Scientist: The target is a CheW-like domain-containing protein from Oceanospirillum: MQHHSWCDQWVSFCLAGEKYAHPVSSIKEVLHFQEPSSVPGATFEVQGILNVRGEVLTVISARRLMNLPEYDLIEASKIISIETCNGVCGIVVDSVEAIVNFEPSNIELPPNYDVDNIIQGTINHGGQLLIVANFLPHCEQVAGQM

The starting minibinder is: SMAEKIFKELVDHFGEEYRDVFKEVIEIFLENGGKLEPEEVYEINKKLAKEKGLPEVDKTEFKVYVPRLKNN

Predicted starting complex, target first:
Amino acid sequence: MQHHSWCDQWVSFCLAGEKYAHPVSSIKEVLHFQEPSSVPGATFEVQGILNVRGEVLTVISARRLMNLPEYDLIEASKIISIETCNGVCGIVVDSVEAIVNFEPSNIELPPNYDVDNIIQGTINHGGQLLIVANFLPHCEQVAGQM
Amino acid sequence: SMAEKIFKELVDHFGEEYRDVFKEVIEIFLENGGKLEPEEVYEINKKLAKEKGLPEVDKTEFKVYVPRLKNN
């Protein structure tokens, strides 16, 4: 895969008091939370679907993916829209913070790193610890099933 | 063009009342050679929205569009 100008830009977001970063390159938009319509038989992480300007968005809870308790203030949440070749997924997060810049080579990789894992590692950015996440592989899998 | 696509997406996302604001913001961004950082573009948008009597848009929802404009 060729590197493009997007590889050093990241969206920072929060889950349960922890700060995360996600690559900008696959992010289509950030939406206010809207209650999705439930889908019978969907996997646990799938909260439902939304119709966003005529397009179906599969809504996935980041808290469920990370085995975190449900968020009491979900109405204040944001949805990070991830565009895949199989469709668009929305990742519900507690809040979206900022656009930050850092090189992927500066990420401290975990033991047993796998590019398909949601958690990619950590980085100290400006004295703040960020957990680096990438939802794209999971979104591709879920969008392809729906 | 990418700028036309992003313009339409911004209008769809935030509403028709912002159409003139977003048109002007994108023109300023392009006239600056696409070099403005997301926060700078947001501050311009905020100023222009205020001049038209419109509430400021959500900062983080707006700023994610700026990297997409730069990718032109």

All structures and binding effects here are model predictions, so experiments might show something different.

Do Asp58Leu and Pro67Gly make the binder stick better in the predictions?

Colleague: No, predicted binding is far worse, with no reliable placement on the target. Asp58 formed a salt bridge with target Lys78, and Pro67 rested against target Gln9 and Val24. Leucine has no charge and glycine no side chain, so either could be responsible. The starting design remains our reference.

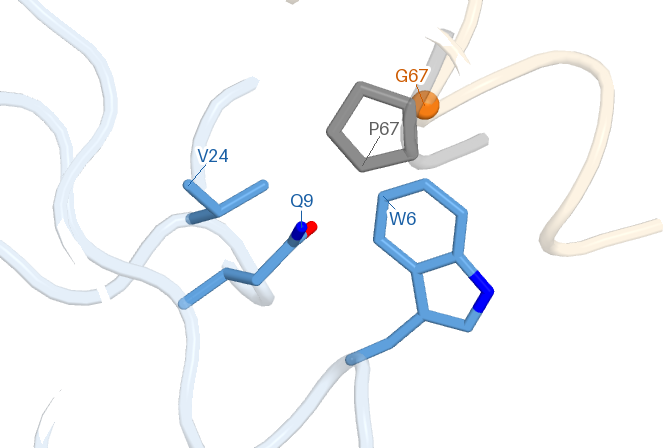
Pro67Gly near target Trp6, Gln9 and Val24, with the old side chain gray, the new orange and target residues blue. In every panel, a dashed line is a polar contact in that particular model; the description keeps to bonds found in a majority of the models.

Scientist: Should Asp12Asn, Thr60His and Glu61Gly go into affinity maturation?

Colleague: No; together they seem to undermine binding severely, leaving the modelled pose uncertain. Asp12 touched target Arg53, and Thr60 touched target Val96. Glu61 contacted target Val30, hydrogen-bonded to its His32 and paired with its Lys78. The three effects can't be separated, and the reference stays.

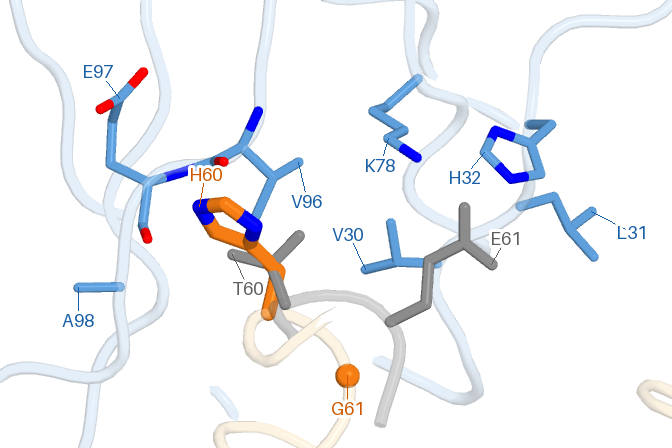
Thr60His and Glu61Gly, overlaid on the reference pose, near target Val30, His32, Lys78 and Val96.

Scientist: Claim: Asn71His is a better predicted binder than the reference. Agree or disagree?

Colleague: Agree, it is predicted to bind better, and becomes the reference. Asn71, in the binder's fourth helix, had no lasting contact. Histidine lies against target Trp6, plausibly because its ring suits tryptophan's flat face. Binder Glu9 also gains a salt bridge with target Lys28.

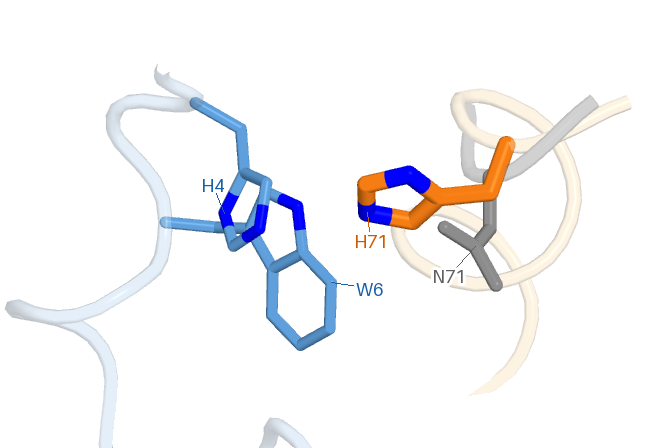
Asn71His near target His4 and Trp6, with the old binder overlaid on the new pose.

Scientist: Does Asp12Glu show enhanced predicted affinity?

Colleague: No, diminished, so Asp12 stays. Both acids, in the first helix, form a salt bridge with target Arg53. However, binder Glu9 loses target Lys28, and binder His13 loses its hydrogen bond to the backbone of target Val30. The extra carbon may nudge the helix out of position.

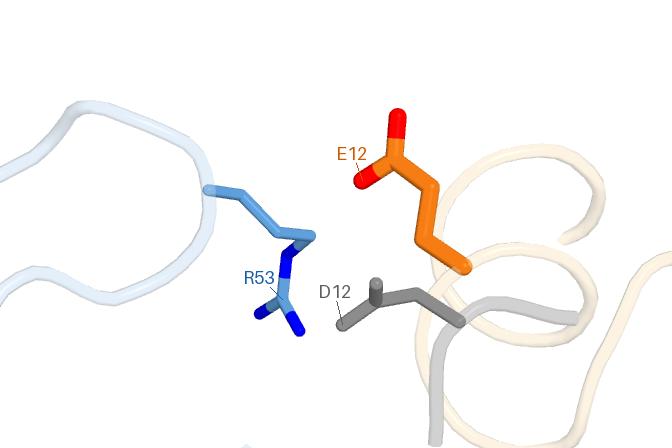
Asp12Glu beside target Arg53.

Scientist: Does His13Arg help the modelled binder stick?

Colleague: No, it makes predicted binding much worse, and we keep histidine. Arginine retains the bond to target Val30 and adds a salt bridge with target Glu29, but gives up packing against target Leu31 and approaches the like-charged target Arg53. The pose shifts, gaining some contacts while binder Glu9 loses its own. Repulsion and poorer fit may outweigh the gains.

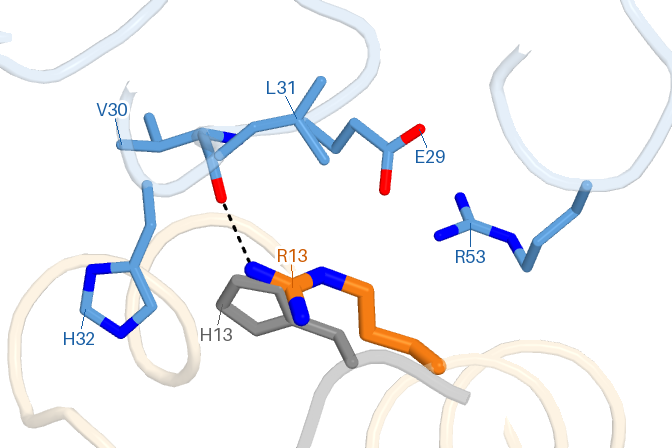
His13Arg among target Glu29, Val30, Leu31 and Arg53.

Scientist: Should Glu61Lys and Tyr65Leu go forward?

Colleague: No; predicted binding falls sharply, and no dependable pose emerges. Lysine puts a positive charge where Glu61 paired with target Lys78. Leucine lacks the hydroxyl with which Tyr65 could hydrogen-bond to target Glu29. Either might hurt.

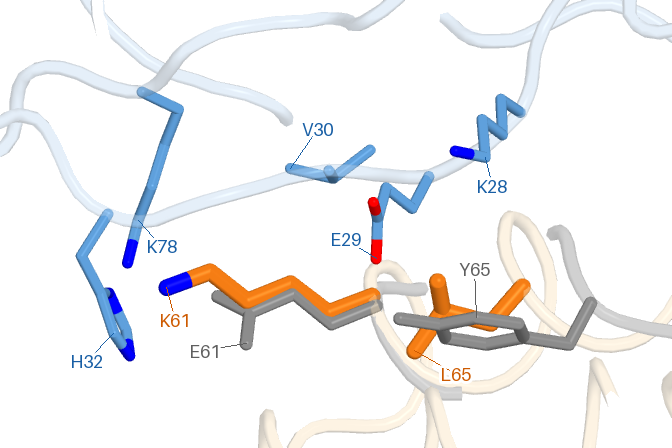
Glu61Lys and Tyr65Leu, overlaid on the reference pose, near target Glu29, Val30 and Lys78.

Scientist: Claim: Glu9Asn with Glu37Ala beats the reference. Agree?

Colleague: Disagree; it is predicted to bind far worse, without a trustworthy pose, so both are dropped. Binder Glu9 paired with target Lys28 and touched its Arg53, but sat near its negative Glu29. Glu37, in a binder loop, only grazed target Ser5 and Gln9. Those mixed contacts don't clearly explain so large a loss.

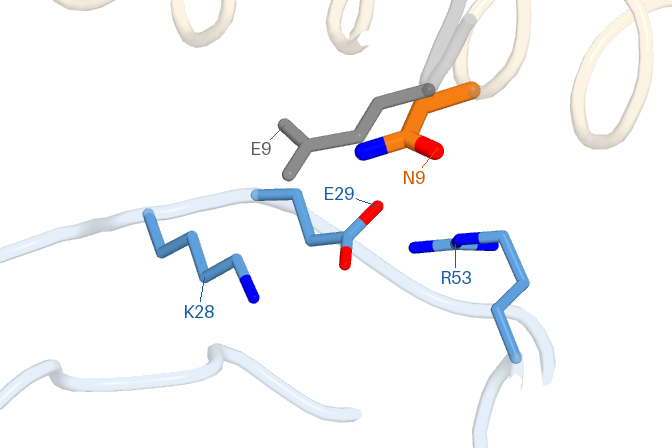
Glu9Asn near target Lys28, Glu29 and Arg53.

Scientist: Does Glu61Lys alone enhance predicted affinity?

Colleague: No, it is greatly diminished, and again the binder can't be placed reliably. This mutation suffices without Tyr65Leu. Glu61 lay against target Val30 and paired with target Lys78, so reversing its charge probably turns attraction into repulsion. Glutamate stays.

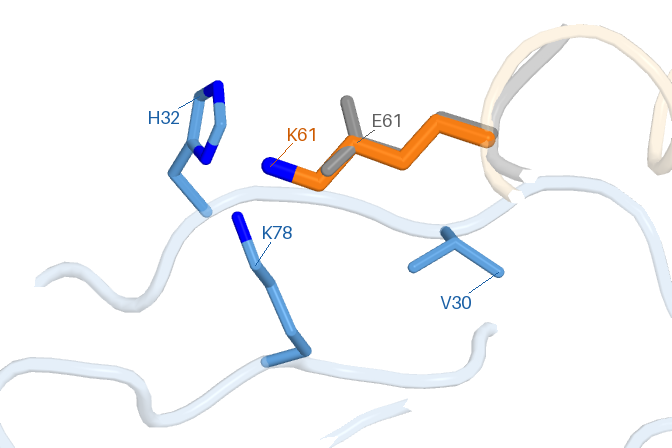
Glu61Lys, overlaid on the reference pose, near target Val30, His32 and Lys78.

Scientist: Do Glu9Trp and Arg68Ile make it stick better in the model?

Colleague: No, predicted binding is far worse and the pose unresolved, so the reference holds. Tryptophan brings bulk to the charged patch that binder Glu9 faced. Arg68 lay along target Lys28 and hydrogen-bonded to its backbone, which isoleucine's side chain cannot do. Neither mutation is isolated here.

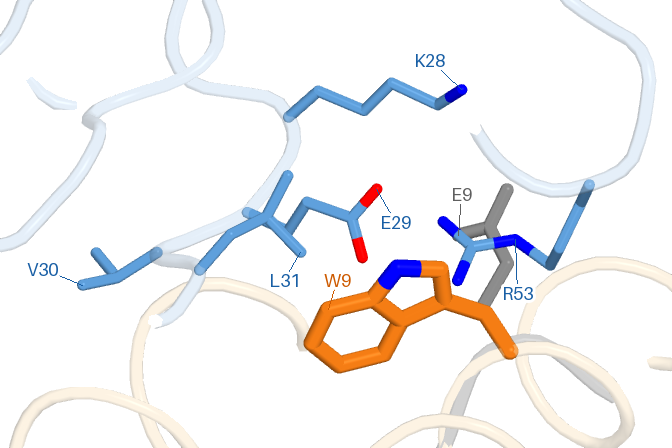
Glu9Trp, overlaid on the reference pose, near target Lys28, Glu29 and Arg53.

Scientist: Should Glu9Thr, Val57Ile and Pro67Leu go into maturation?

Colleague: Yes; they seem to boost predicted binding, and this design becomes the reference. Leu67 keeps proline's contacts with target Trp6 and Val24 and also reaches target Ile99. Thr9 gives up the salt bridge and the nearby like charge, only brushing target Glu29 and Arg53. Binder position 57 has no stable contact either way.

Binder Val64 loses target Val30, and Arg68 loses its backbone bond. Fuller hydrophobic packing at 67 may compensate, though the credit belongs to the set. Evidently the Glu9 salt bridge is dispensable here.

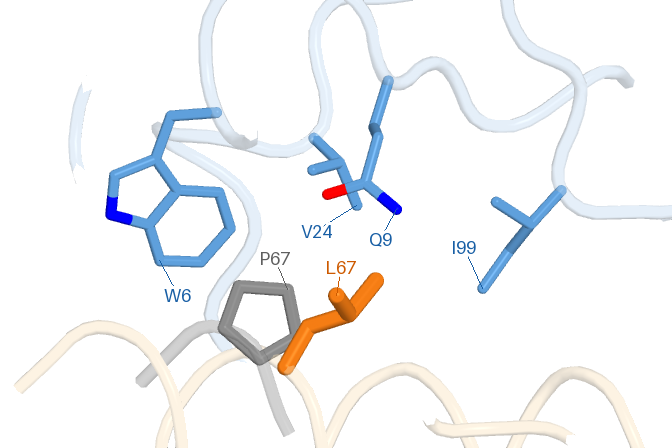
Pro67Leu among target Trp6, Gln9, Val24 and Ile99.

Scientist: Claim: Arg68Gln improves on this reference. Agree?

Colleague: Disagree; it is expected to bind far worse. In this reference, Arg68 lies along target Lys28 and forms a salt bridge with target Glu83. Glutamine trades both for a hydrogen bond to the backbone of target Ile27. Length and positive charge appear to matter, so arginine stays.

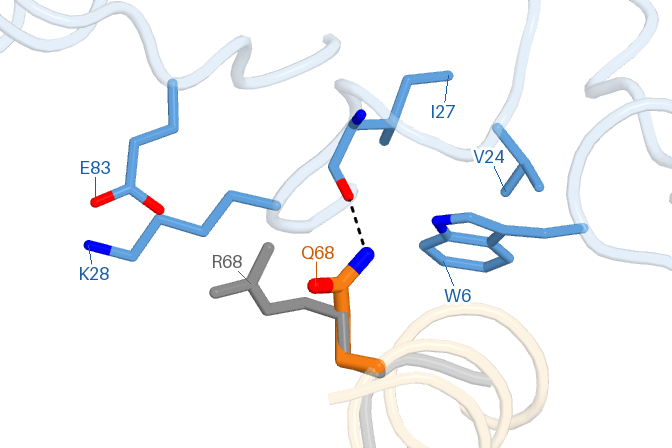
Arg68Gln near target Ile27, Lys28 and Glu83.

Scientist: Do Thr9Asp, Val64Ala and His71Gln enhance predicted affinity?

Colleague: No, it drops steeply, with no convincing pose, and none is kept. Aspartate returns negative charge near target Glu29, alanine shrinks the valine that rested on that residue, and glutamine removes the ring touching target Ser5 and Trp6. Any could contribute.

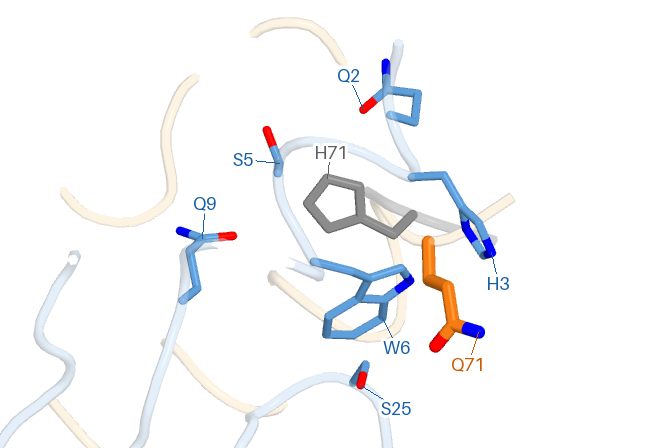
His71Gln, overlaid on the reference pose, near target Ser5 and Trp6.

Scientist: Do Glu61Asp and Leu67Phe tighten predicted binding?

Colleague: No, they make it much worse, and the reference stands. Asp61 still contacts target Val30 and Lys78, while Phe67 keeps leucine's partners and adds target Gln9. Binder His13 loses its bond to target Val30. The shorter acid might pull the binder out of register, but the contacts don't settle the cause.

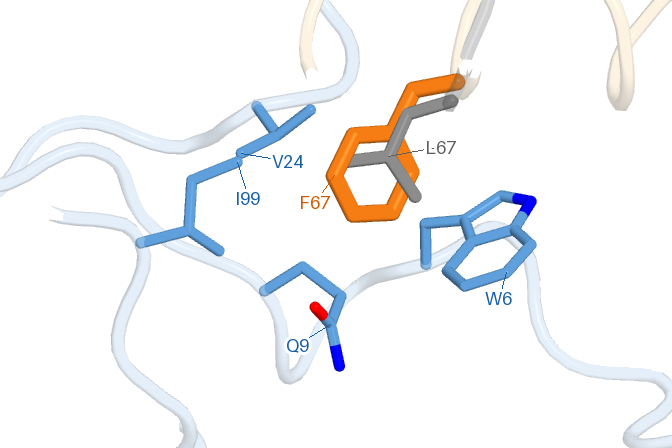
Leu67Phe among target Trp6, Gln9, Val24 and Ile99.

Scientist: Should Lys63Val go forward?

Colleague: No; it seems to undermine predicted binding badly. Both side chains touch target Ile99, so the contacts offer no explanation. Valine is generally less comfortable in a helix, which might matter here in the fourth.

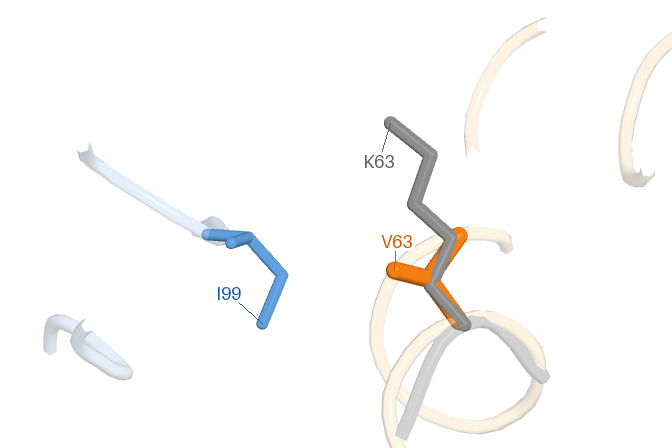
Lys63Val beside target Ile99.

Scientist: Claim: Thr60Val with Leu67Tyr is a better predicted binder. Agree?

Colleague: Agree, it binds better in the model and becomes the reference. Val60 loses threonine's hydrogen bond to the backbone of target Glu97, but adds target Val11 to its packing against target Val96, Ala98 and Ile99. That nonpolar patch plausibly prefers a methyl to a hydroxyl.

Tyr67 keeps leucine's partners, and also touches and hydrogen-bonds to target Gln9, a bond phenylalanine couldn't offer. Binder Val64 gains target Ile27. Either mutation, or both, could drive the improvement.

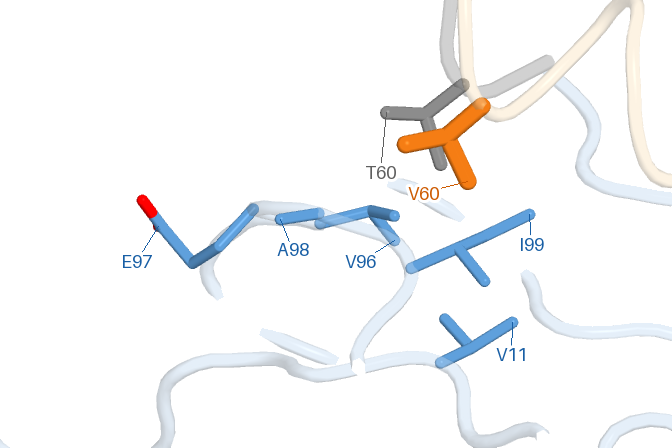
Thr60Val among target Val11, Val96, Glu97, Ala98 and Ile99.

Scientist: Do Tyr65Gln and Tyr67Gln show enhanced predicted affinity?

Colleague: No, greatly diminished, so both tyrosines stay. Gln65 abandons target Glu29 for a bond to the backbone of target Lys28. Gln67 still hydrogen-bonds to target Gln9 but loses packing against it and target Ile99. Binder Val60 loses target Val11 and Ile99, and His13 swaps its backbone bond for contact with target His32. Hydrogen bonds alone apparently can't replace the two rings.

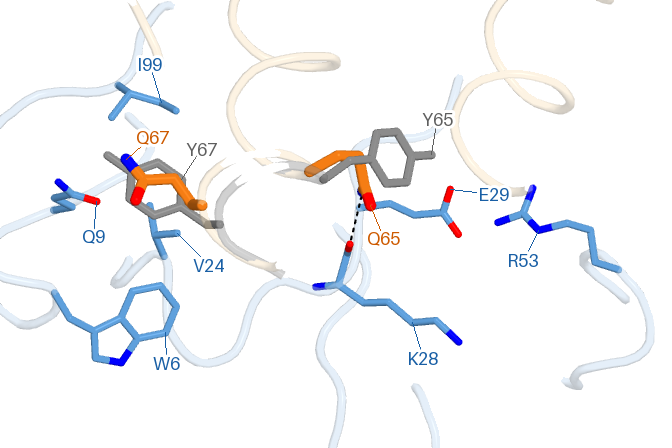
Tyr67Gln and Tyr65Gln near target Trp6, Gln9, Val24, Lys28, Glu29 and Ile99.

Scientist: Which design is best overall?

Colleague: The one carrying Glu9Thr, Val57Ile, Thr60Val, Pro67Tyr and Asn71His. It is predicted to bind far better than the start, with a confidently modelled interface: SMAEKIFKTLVDHFGEEYRDVFKEVIEIFLENGGKLEPEEVYEINKKLAKEKGLPEIDKVEFKVYVYRLKHN

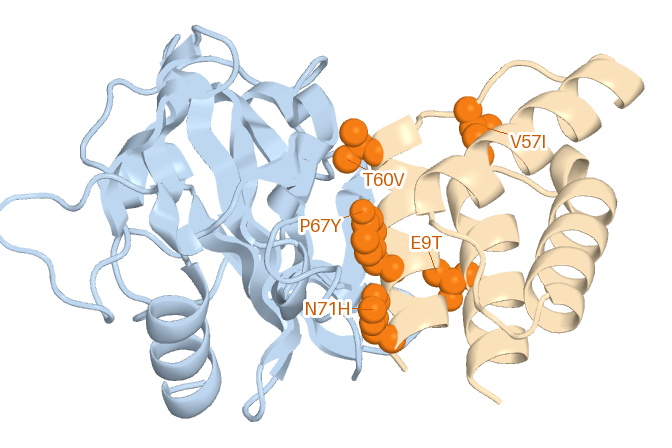
The final complex, target pale blue and binder pale orange, with mutated side chains as orange spheres.

Scientist: What does this target want from a binder?

Colleague: The predictions favor an interface carried mainly by the binder's fourth helix. Nonpolar Val60 covers the target's Val11, Val96, Ala98 and Ile99, while Val64 meets its Ile27 and Glu29. Rings suit binder positions 65, 67 and 71: tyrosine bonding to target Glu29, tyrosine spanning target Trp6, Gln9, Val24 and Ile99, and histidine against target Trp6.

They also favor binder Glu61 opposite target Lys78, Arg68 opposite target Glu83, and Lys63 against target Ile99. In the first helix, short, acidic Asp12 pairs with target Arg53, and His13 bonds to the backbone of target Val30.

Single mutations argue against positive charge at binder position 61, arginine at 13, a longer acid at 12, valine at 63 and glutamine at 68. Replacing both tyrosines with glutamine is also disfavored, though preferences drawn from combined mutations are less certain.